Target: phenylalanine--tRNA ligase beta subunit, B5 domain, from Thermobifida fusca: VPREPIVVRAGHAGRVAGVDYPVETEIARLRQVGCEVVQEGDTLKVTPPSWRPDLTDPNDLAEEVIRNEGYENIPA
Starting binder, a nanobody numbered sequentially from its first residue: QVQLQESGGGLVQPGGSLRLSCAASGFSISTYFLRWYRQAPGEEREFVAFIGLSASNTNYADSVKGRFTISRDNGKNTLYLQMNSLKPEDTAVYFCVAVDSYSDESWGQGTQVTVSS

Computed backbone of the complex, before any changes:
């Protein structure tokens, strides 16, 4: 059974952190974690990878975006 | 019903310490991002500190870094702000803020902190 997407308002991570995060940056960070991300207007549909069962809520996703905004390379 | 109630404010001399508490009721803080803001008379609200879902995911305004510590106790459903080495410029009403999964903010009513000799 495929994981259900988490529906989150685009820009949510920046709003919760109180910083200006472009939506493109938000999407890139989520993809780096292994998520599939589809933007539909003002929302993002985010499907976390199977190895991240801890990602279940929009605030879990925001935590990943905000956590060490690393310009670090993370191995695939 | 979501409610936040700050406490621990008061009058303190420069160099002193206070610990603010923000008790949450009607919801669990465990999935909420939490912040402290402050507002001095005649000024805009100012960000003070942020804590994410992880206790290690914190950030502070430069003006308070090294002096203030934000923390959370999910078991007591409470957010804290430990304020050390207080200065007159820290005088303000301090608000706790919880941010839900829909980017909606819930604000407390605030607690007054006055730092004066």
């Amino acid at each position: 059974v495929p994981r259900e997407p988490i529906v989150v308002r685009a820009g949510h991570a920046g709003r919760v952190a109180g910083v200006d995060y472009p939506v493109e940056t938000e999407i890139a960070r989520l993809r780096q974690v292994g998520c599939e991300v589809v933007q539909e207007g003002d929302t993002l549909k985010v499907t976390p990878p199977s190895w991240r069962p801890d990602l279940t809520d929009p605030n879990d996703l925001a935590e990943e975006v905000i956590r060490n905004e690393g310009y670090e390379n993370i191995p695939a | 019903q979501v409610q936040l109630q700050e406490s621990g404010g008061g009058l303190v001399q420069p160099g002193g310490s206070l610990r603010l508490s923000c008790a949450a009721s009607g919801f669990s803080i465990s999935t909420y991002f939490l912040r402290w803001y402050r507002q001095a008379p005649g000024e805009e609200r100012e960000f003070v500190a942020f804590i994410g879902l992880s206790a290690s995911n914190t950030n502070y305004a430069d003006s308070v870094k090294g002096r203030f510590t934000i923390s959370r106790d999910n078991g007591k459903n409470t957010l804290y702000l430990q304020m050390n080495s207080l200065k007159p410029e820290d005088t303000a009403v301090y608000f706790c803020v919880a941010v839900d999964s829909y980017s909606d903010e819930s604000w407390g009513q605030g607690t007054q902190v006055t730092v004066s000799s």

Nothing here is measured: the structures are computed, and each change in binding reflects how favorably a structure prediction model rates that variant's interface.

### Step 1: leucine 53 to tyrosine

The current lead is the starting nanobody. The mutation is leucine 53 to tyrosine, in CDR2, the second binding loop. The model does not settle on a placement for the starting design, so the contacts of Leu53 cannot be stated.

Predicted binding is essentially unchanged, and the starting design remains the current lead. In the variant's model, Tyr53 rests against the target's Asn59 and Glu63, and its backbone hydrogen-bonds to Glu63. Why these contacts bring no gain is not clear.

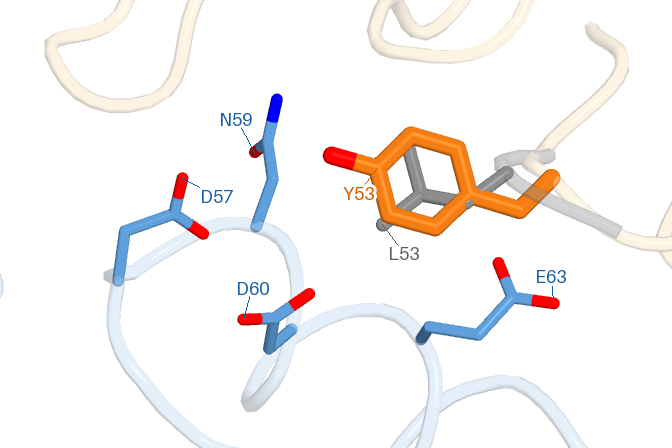
Leucine 53 to tyrosine, old side chain gray and new one orange, with target residues Asp57, Asn59, Asp60 and Glu63 in blue. The close-ups each come from a single predicted structure, whose polar contacts are dashed; the text goes by what most predictions agree on, which may be fewer bonds.

### Step 2: serine 54 to threonine

Next door in CDR2, the mutation is serine 54 to threonine. The old residue's contacts are again undefined, because the lead still lacks a reliable pose.

About the same predicted binding results, so the lead stays as it is. Thr54 is modelled with two hydrogen bonds to the target's Glu63, one from its backbone and one from its side chain. Threonine keeps serine's hydroxyl and adds only a methyl group, which may be why little changes.

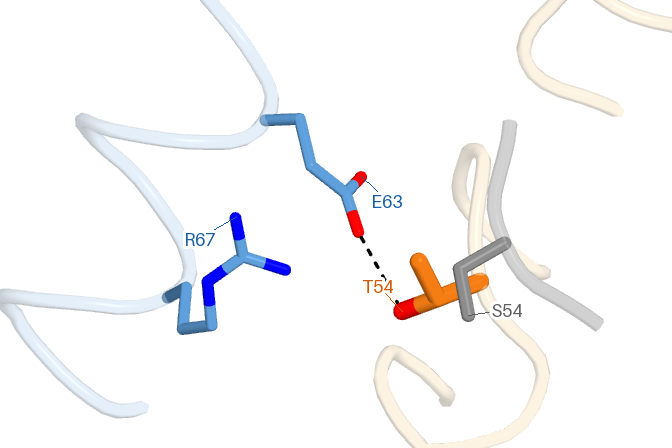
Serine 54 to threonine, with target residues Glu63 and Arg67.

### Step 3: phenylalanine 33 to tyrosine, with valine 99 to isoleucine

Two mutations arrive together: phenylalanine 33 to tyrosine in CDR1 and valine 99 to isoleucine in CDR3. Neither old residue has a dependable set of contacts in the current lead.

Predicted binding is weaker, and the pair is dropped. The variant has no trustworthy pose either, so there are no new contacts to offer as a reason. Nor can the loss be assigned to one mutation, since the two are not tested apart.

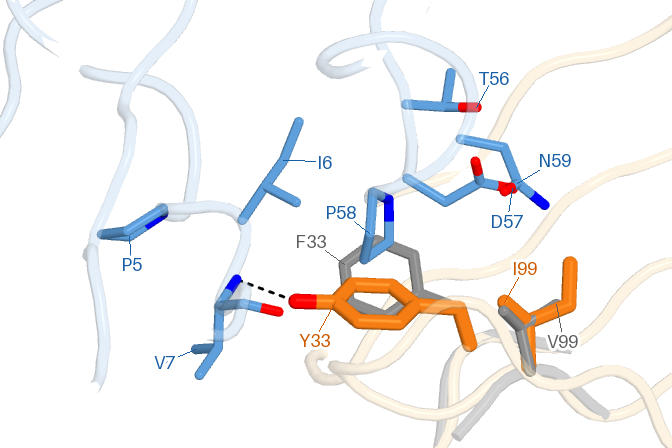
Phenylalanine 33 to tyrosine and valine 99 to isoleucine, the old binder laid onto the new pose, with target residues Pro5, Ile6, Val7, Thr56, Asp57, Pro58 and Asn59.

### Step 4: serine 54 to glycine

Position 54 returns, this time as serine 54 to glycine, which removes the side chain altogether. What Ser54 touches in the lead is still unresolved.

The change leaves predicted binding roughly where it was, and serine stays in the lead. Gly54 has no reliable contacts to report. With the pose this uncertain, the result says little about what position 54 can do.

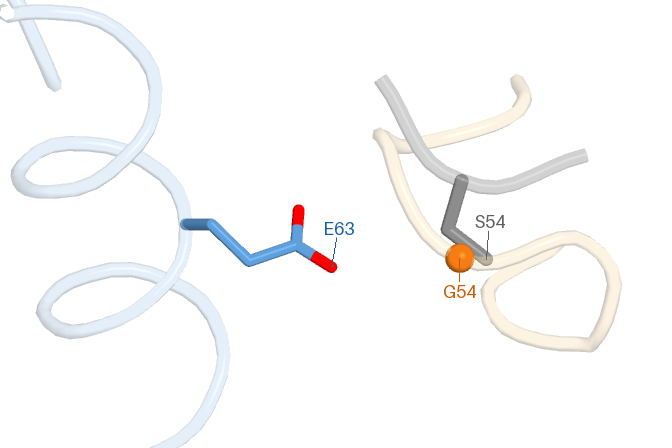
Serine 54 to glycine, with target residue Glu63.

### Step 5: asparagine 57 to isoleucine

Still in CDR2, the mutation is asparagine 57 to isoleucine, a polar side chain exchanged for a nonpolar one. The contacts of Asn57 are not defined in the lead.

Here predicted binding is improved, and the isoleucine variant becomes the current lead. Ile57 now lies against the target's Glu63, Arg67 and Tyr71. A likely reason is that a nonpolar side chain suits the ring of Tyr71 better than a polar amide does.

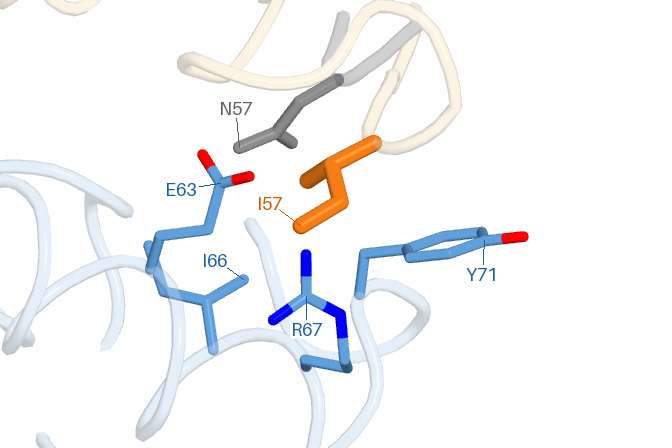
Asparagine 57 to isoleucine, with target residues Glu63, Ile66, Arg67 and Tyr71.

### Step 6: serine 103 to alanine

The mutation is serine 103 to alanine, in CDR3. In the current lead, Ser103 hydrogen-bonds to the target's His12 and Arg15 and also rests against Arg15.

Predicted binding is stronger, so alanine is carried forward. Ala103 keeps the packing on Arg15 but not the hydrogen bonds. Elsewhere, the binder's Ser54 gains a hydrogen bond to Glu63 and the backbone of Asp100 gains one to Asn59, while the backbone of Tyr102 loses one to Arg9. Perhaps the small nonpolar side chain avoids the cost of burying serine's hydroxyl.

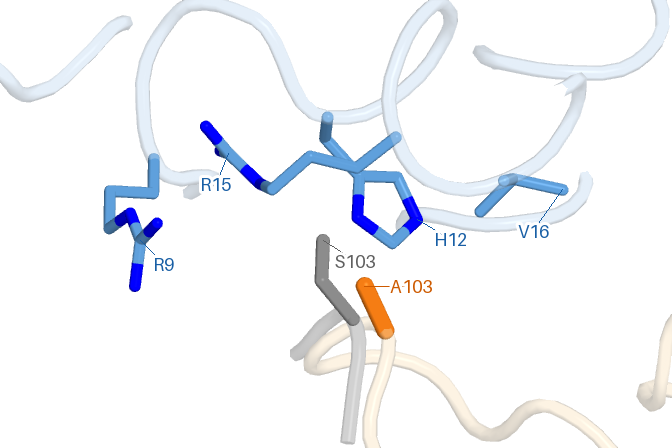
Serine 103 to alanine, with target residues Arg9, His12, Arg15 and Val16.

### Step 7: arginine 35 to lysine

In CDR1, the mutation is arginine 35 to lysine. The arginine side chain hydrogen-bonds to the target's backbone at Arg15 and Val16.

Again the predicted binding is improved, and lysine enters the current lead. Lys35 keeps the hydrogen bond to the backbone of Val16 but not the one at Arg15. Both side chains are positively charged, so charge does not account for the gain, and the contacts alone do not explain it.

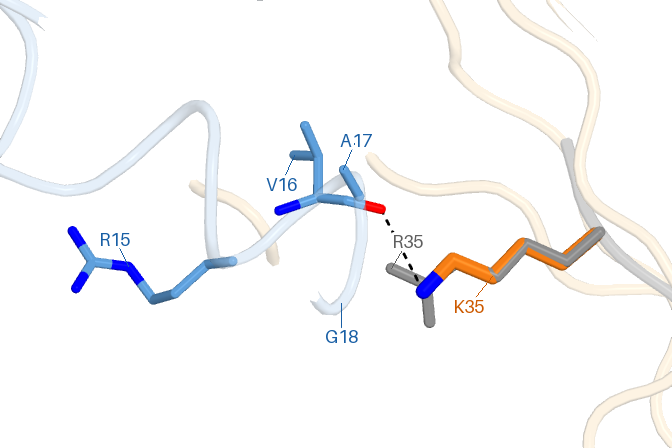
Arginine 35 to lysine, with target residues Arg15, Val16, Ala17 and Gly18.

### Step 8: glycine 52 to phenylalanine

The mutation is glycine 52 to phenylalanine, in CDR2. Gly52 has no side chain and only just reaches the target's Glu63.

No real change in predicted binding follows, and glycine stays. Phe52 packs against Glu63, Ile66 and Tyr71, while the binder's Thr31, Phe47 and Phe50 gain contacts with Asp57, Pro75 and Ile74. Against this, Lys35 loses its hydrogen bond to Val16, Leu53 its packing on Glu63, and Ser54 its hydrogen bond to Glu63. The gains and losses may roughly cancel.

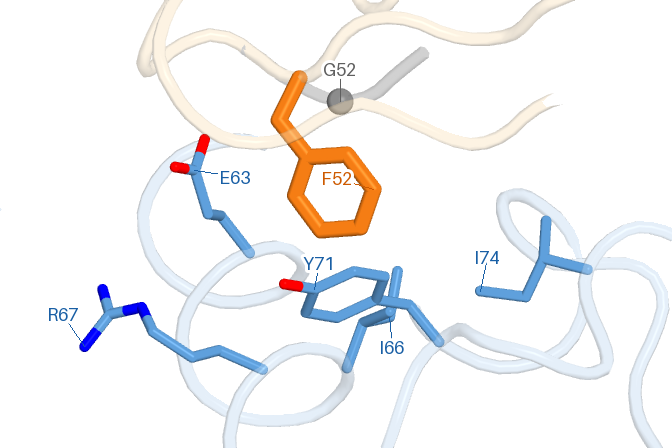
Glycine 52 to phenylalanine, with target residues Glu63, Ile66, Arg67, Tyr71 and Ile74.

### Step 9: leucine 53 to proline, with serine 54 to arginine

Two neighbors in CDR2 change together: leucine 53 to proline and serine 54 to arginine. Leu53 packs on the target's Asn59, Asp60 and Glu63, with a backbone hydrogen bond to Glu63. Ser54 hydrogen-bonds to Glu63 through both backbone and side chain.

The pair gives stronger predicted binding and becomes the current lead. Pro53 still packs on Asn59 and Glu63. Arg54 forms salt bridges with Asp54, Asp60, Glu63 and Glu64 of the target, though it also sits near the like-charged Arg52. The backbones of Ala55 and Ser56 gain hydrogen bonds to Glu63, and Val99 loses its packing on Val16. Positive charge facing an acidic patch is a plausible contributor, but this step cannot divide the credit.

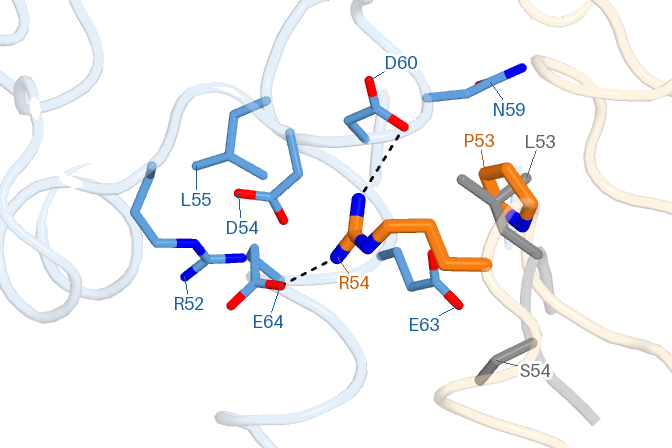
Leucine 53 to proline and serine 54 to arginine, with target residues Arg52, Asp54, Leu55, Asn59, Asp60, Glu63 and Glu64.

### Step 10: glycine 52 to tyrosine

Position 52 is revisited with glycine 52 to tyrosine. As before, the glycine makes only marginal contact with Glu63.

Predicted binding is much weaker, and the lead keeps its glycine. The model no longer finds a dependable pose, so no contacts explain the drop. Size alone is not a safe explanation, since phenylalanine was tolerated here in an earlier lead with different neighbors.

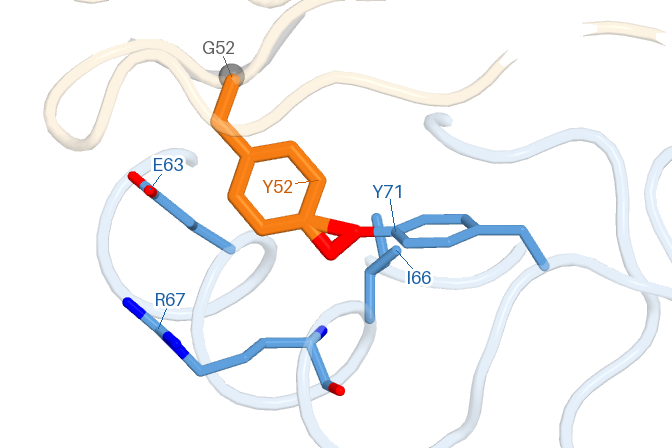
Glycine 52 to tyrosine, with target residues Glu63, Ile66, Arg67 and Tyr71.

### Step 11: serine 101 to arginine

In CDR3, the mutation is serine 101 to arginine. Ser101 hydrogen-bonds to the target's Asp57 and packs on Pro58.

As predicted, binding is about the same, and serine remains. Arg101 keeps the packing on Pro58 and exchanges the hydrogen bond for a salt bridge with Asp57. The added charge interaction may be offset by the cost of pulling a charged group out of water.

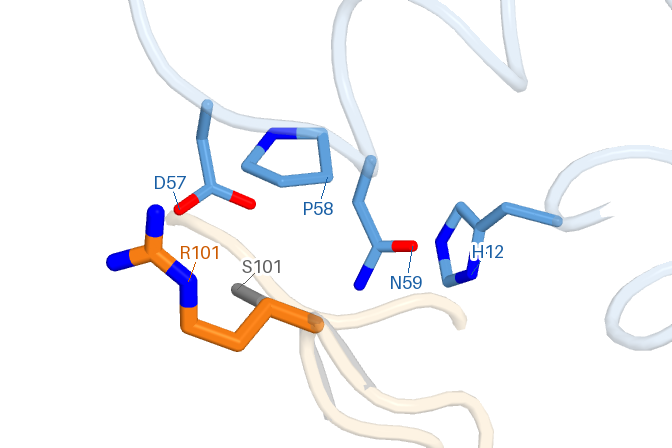
Serine 101 to arginine, with target residues His12, Asp57, Pro58 and Asn59.

### Step 12: tyrosine 102 to leucine

One residue along, the mutation is tyrosine 102 to leucine. Tyr102 has only slight contact with the target's His12.

Predicted binding is unchanged to any meaningful degree, and tyrosine stays. Leu102 has the same slight contact with His12, although the backbone of Ile57 loses a hydrogen bond to Glu63. A side chain that does so little at the interface probably has little to lose.

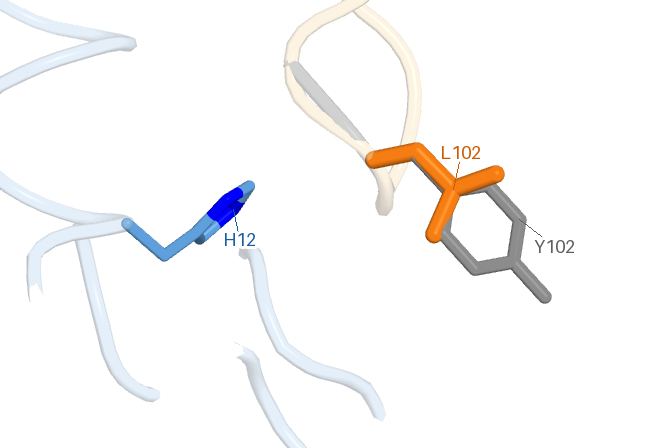
Tyrosine 102 to leucine, with target residue His12.

### Step 13: serine 101 to tyrosine

Serine 101 now goes to tyrosine. The old contacts are those of step 11: a hydrogen bond to Asp57 and packing on Pro58.

This time predicted binding is reduced, and the lead is kept. Tyr101 still packs on Pro58, and its backbone hydrogen-bonds to His12. However, the bond to Asp57 is gone, as is the one from the backbone of Asp100 to Asn59. Losing the polar partner for Asp57 may matter, since arginine, which keeps one, costs nothing.

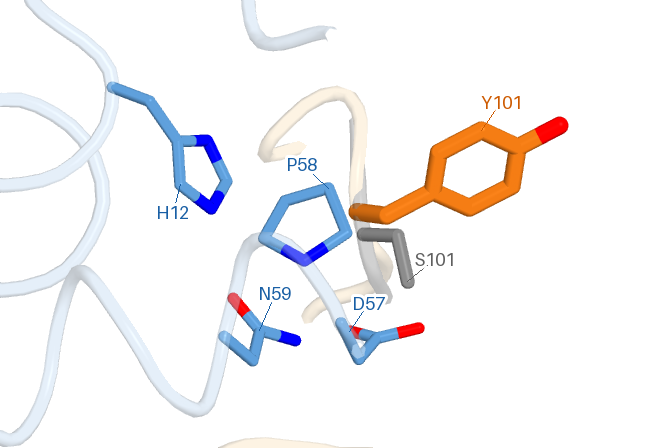
Serine 101 to tyrosine, with target residues His12, Asp57, Pro58 and Asn59.

### Step 14: serine 101 to arginine, with aspartate 104 to asparagine

Serine 101 to arginine reappears, now joined by aspartate 104 to asparagine. Ser101 contacts Asp57 and Pro58 as before, while Asp104 has no lasting contact with the target.

The pair leaves predicted binding about level, and neither mutation is adopted. Arg101 again forms its salt bridge with Asp57 and packs on Pro58, and Asn104 touches nothing consistently. Removing a negative charge away from the contacts appears to matter little.

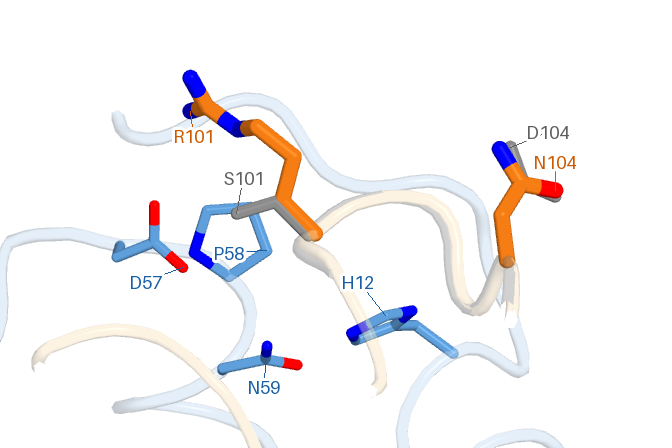
Serine 101 to arginine and aspartate 104 to asparagine, with target residues His12, Asp57, Pro58 and Asn59.

### Step 15: asparagine 59 to leucine

Back in CDR2, the mutation is asparagine 59 to leucine. The binder's Asn59 packs on the target's Tyr71.

The variant matches the lead in predicted binding, so asparagine stays. Leu59 packs on Tyr71 and adds Ile74. Extra nonpolar contact does not register as a gain here, and the contacts do not say why.

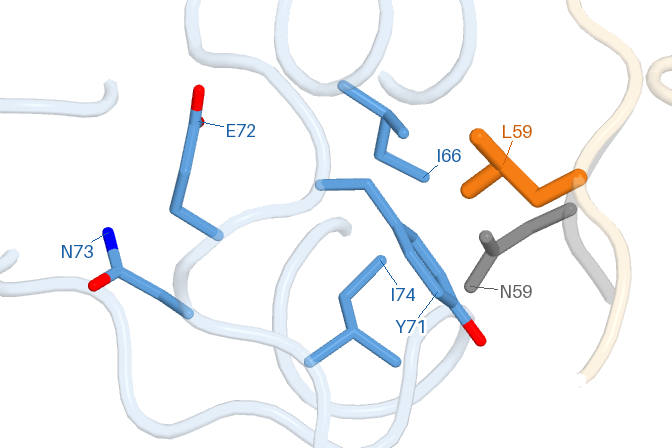
Asparagine 59 to leucine, with target residues Ile66, Tyr71, Glu72, Asn73 and Ile74.

### Step 16: threonine 58 to serine

The mutation is threonine 58 to serine, also in CDR2. Thr58 comes only marginally close to the target's Tyr71.

Predicted binding holds steady, and threonine is retained. Ser58 has no lasting contact with the target. Losing one methyl group at the rim probably removes very little.

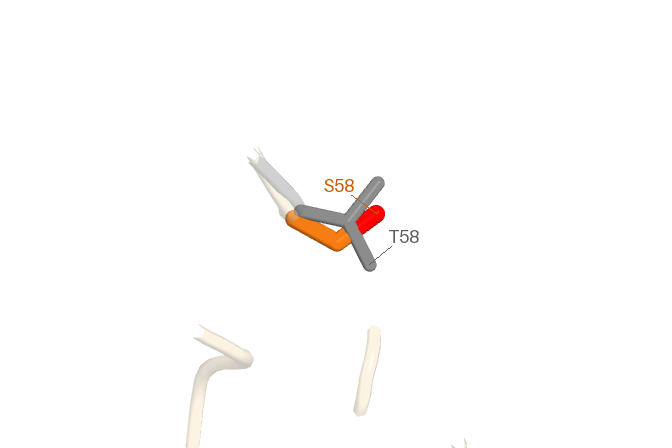
Threonine 58 to serine, with no target residue close enough to be drawn.

### Step 17: alanine 103 to serine

This mutation, alanine 103 to serine, reverses step 6 in the newer lead. Ala103 packs on the target's Arg15.

Predicted binding is weaker, and alanine stays. Ser103 regains hydrogen bonds to His12 and Arg15 and still packs on Arg15. As in step 6, those extra bonds do not seem to repay the cost of burying a polar group.

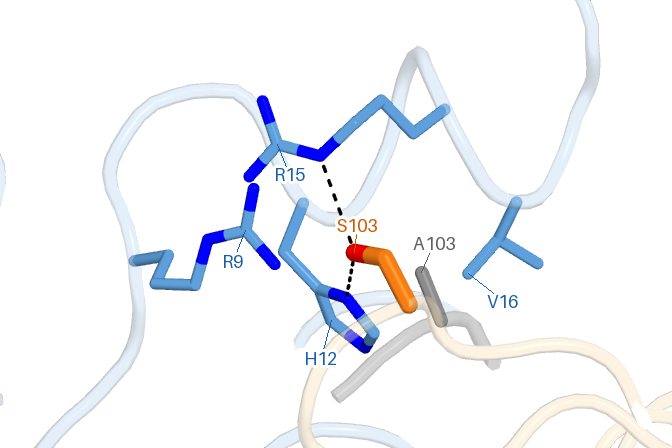
Alanine 103 to serine, with target residues Arg9, His12, Arg15 and Val16.

### Step 18: phenylalanine 33 to arginine

In CDR1, the mutation is phenylalanine 33 to arginine. Phe33 packs on the target's Val16, Asn59, Ala62, Glu63 and Ile66.

A large drop in predicted binding follows, and phenylalanine is kept. The variant has no dependable pose, so its own contacts are unknown. A charged side chain is probably a poor replacement for an aromatic ring among Val16, Ala62 and Ile66.

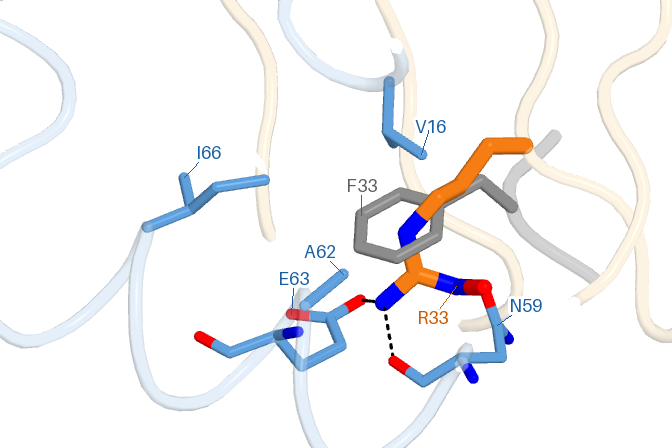
Phenylalanine 33 to arginine, with target residues Val16, Asn59, Ala62, Glu63 and Ile66.

### Step 19: proline 53 to isoleucine

The mutation is proline 53 to isoleucine, in CDR2. Pro53 packs on the target's Asn59 and Glu63.

Predicted binding is reduced, and proline stays. Ile53 adds packing on Asp60 and a backbone hydrogen bond to Glu63. Yet Arg54 loses its salt bridge with Glu63 and comes near the like-charged Arg67, while the backbones of Ala55 and Ser56 lose their hydrogen bonds to Glu63. Those losses around Glu63 likely outweigh the local gains.

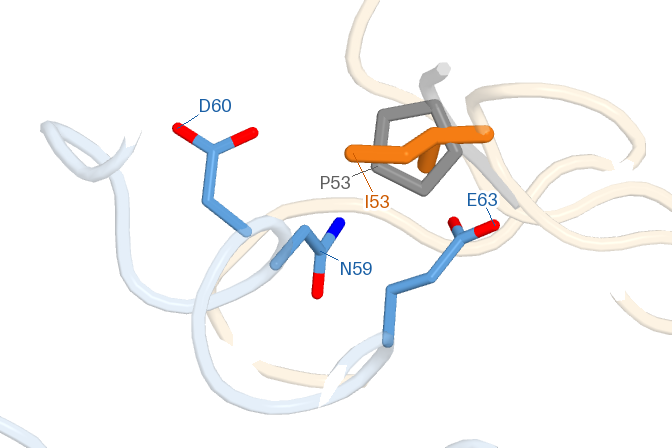
Proline 53 to isoleucine, with target residues Asn59, Asp60 and Glu63.

### The final design

The best design overall is the lead set in step 9. It carries isoleucine 57, alanine 103, lysine 35, proline 53 and arginine 54. Its predicted binding is far stronger than the starting design's, and the model is moderately confident in the interface.

Final nanobody: QVQLQESGGGLVQPGGSLRLSCAASGFSISTYFLKWYRQAPGEEREFVAFIGPRASITNYADSVKGRFTISRDNGKNTLYLQMNSLKPEDTAVYFCVAVDSYADESWGQGTQVTVSS

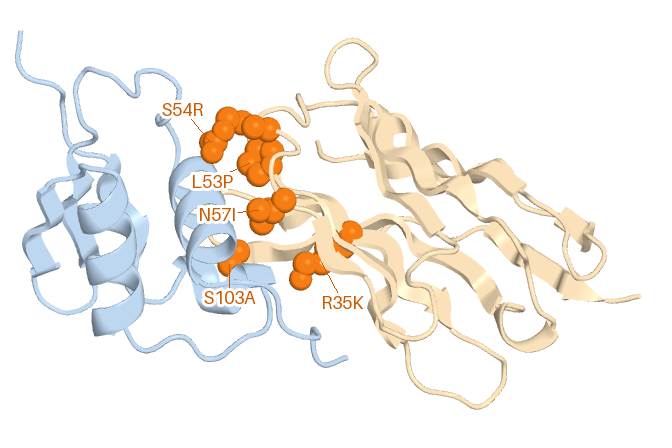
The whole final complex, target pale blue and binder pale orange, with the side chains that differ from the start as orange spheres.

### What this target wants from a binder

The predictions favor a nonpolar core against the helix residues Val16, Ala62 and Ile66. Position 33 fills it with an aromatic ring, and arginine there is strongly disfavored. Phe50 packs nearby on Ala17, Ile66 and Ile74, but is never varied. Position 57 favors a nonpolar side chain against Tyr71.

Around this core, the target's acidic residues, Asp54, Asp60, Glu63 and Glu64, appear to welcome positive charge from position 54. That lesson is tentative, because arginine 54 arrives together with proline 53. Proline does beat isoleucine at position 53 once arginine is in place.

In CDR3, position 101 does best with a side chain that can bond to Asp57: serine and arginine serve equally, tyrosine less well. Position 103 favors small, nonpolar alanine over serine in both directions tested. Lysine is preferred to arginine at position 35, for reasons the contacts leave open.

Glycine is the safe choice at position 52, where tyrosine is strongly disfavored and phenylalanine brings no gain. Positions 58, 59 and 102 tolerate the changes tried, so they offer little leverage. The broader caution is to avoid judging a mutation by its number of contacts: at positions 53 and 103, variants with more contacts of their own are predicted to bind less well.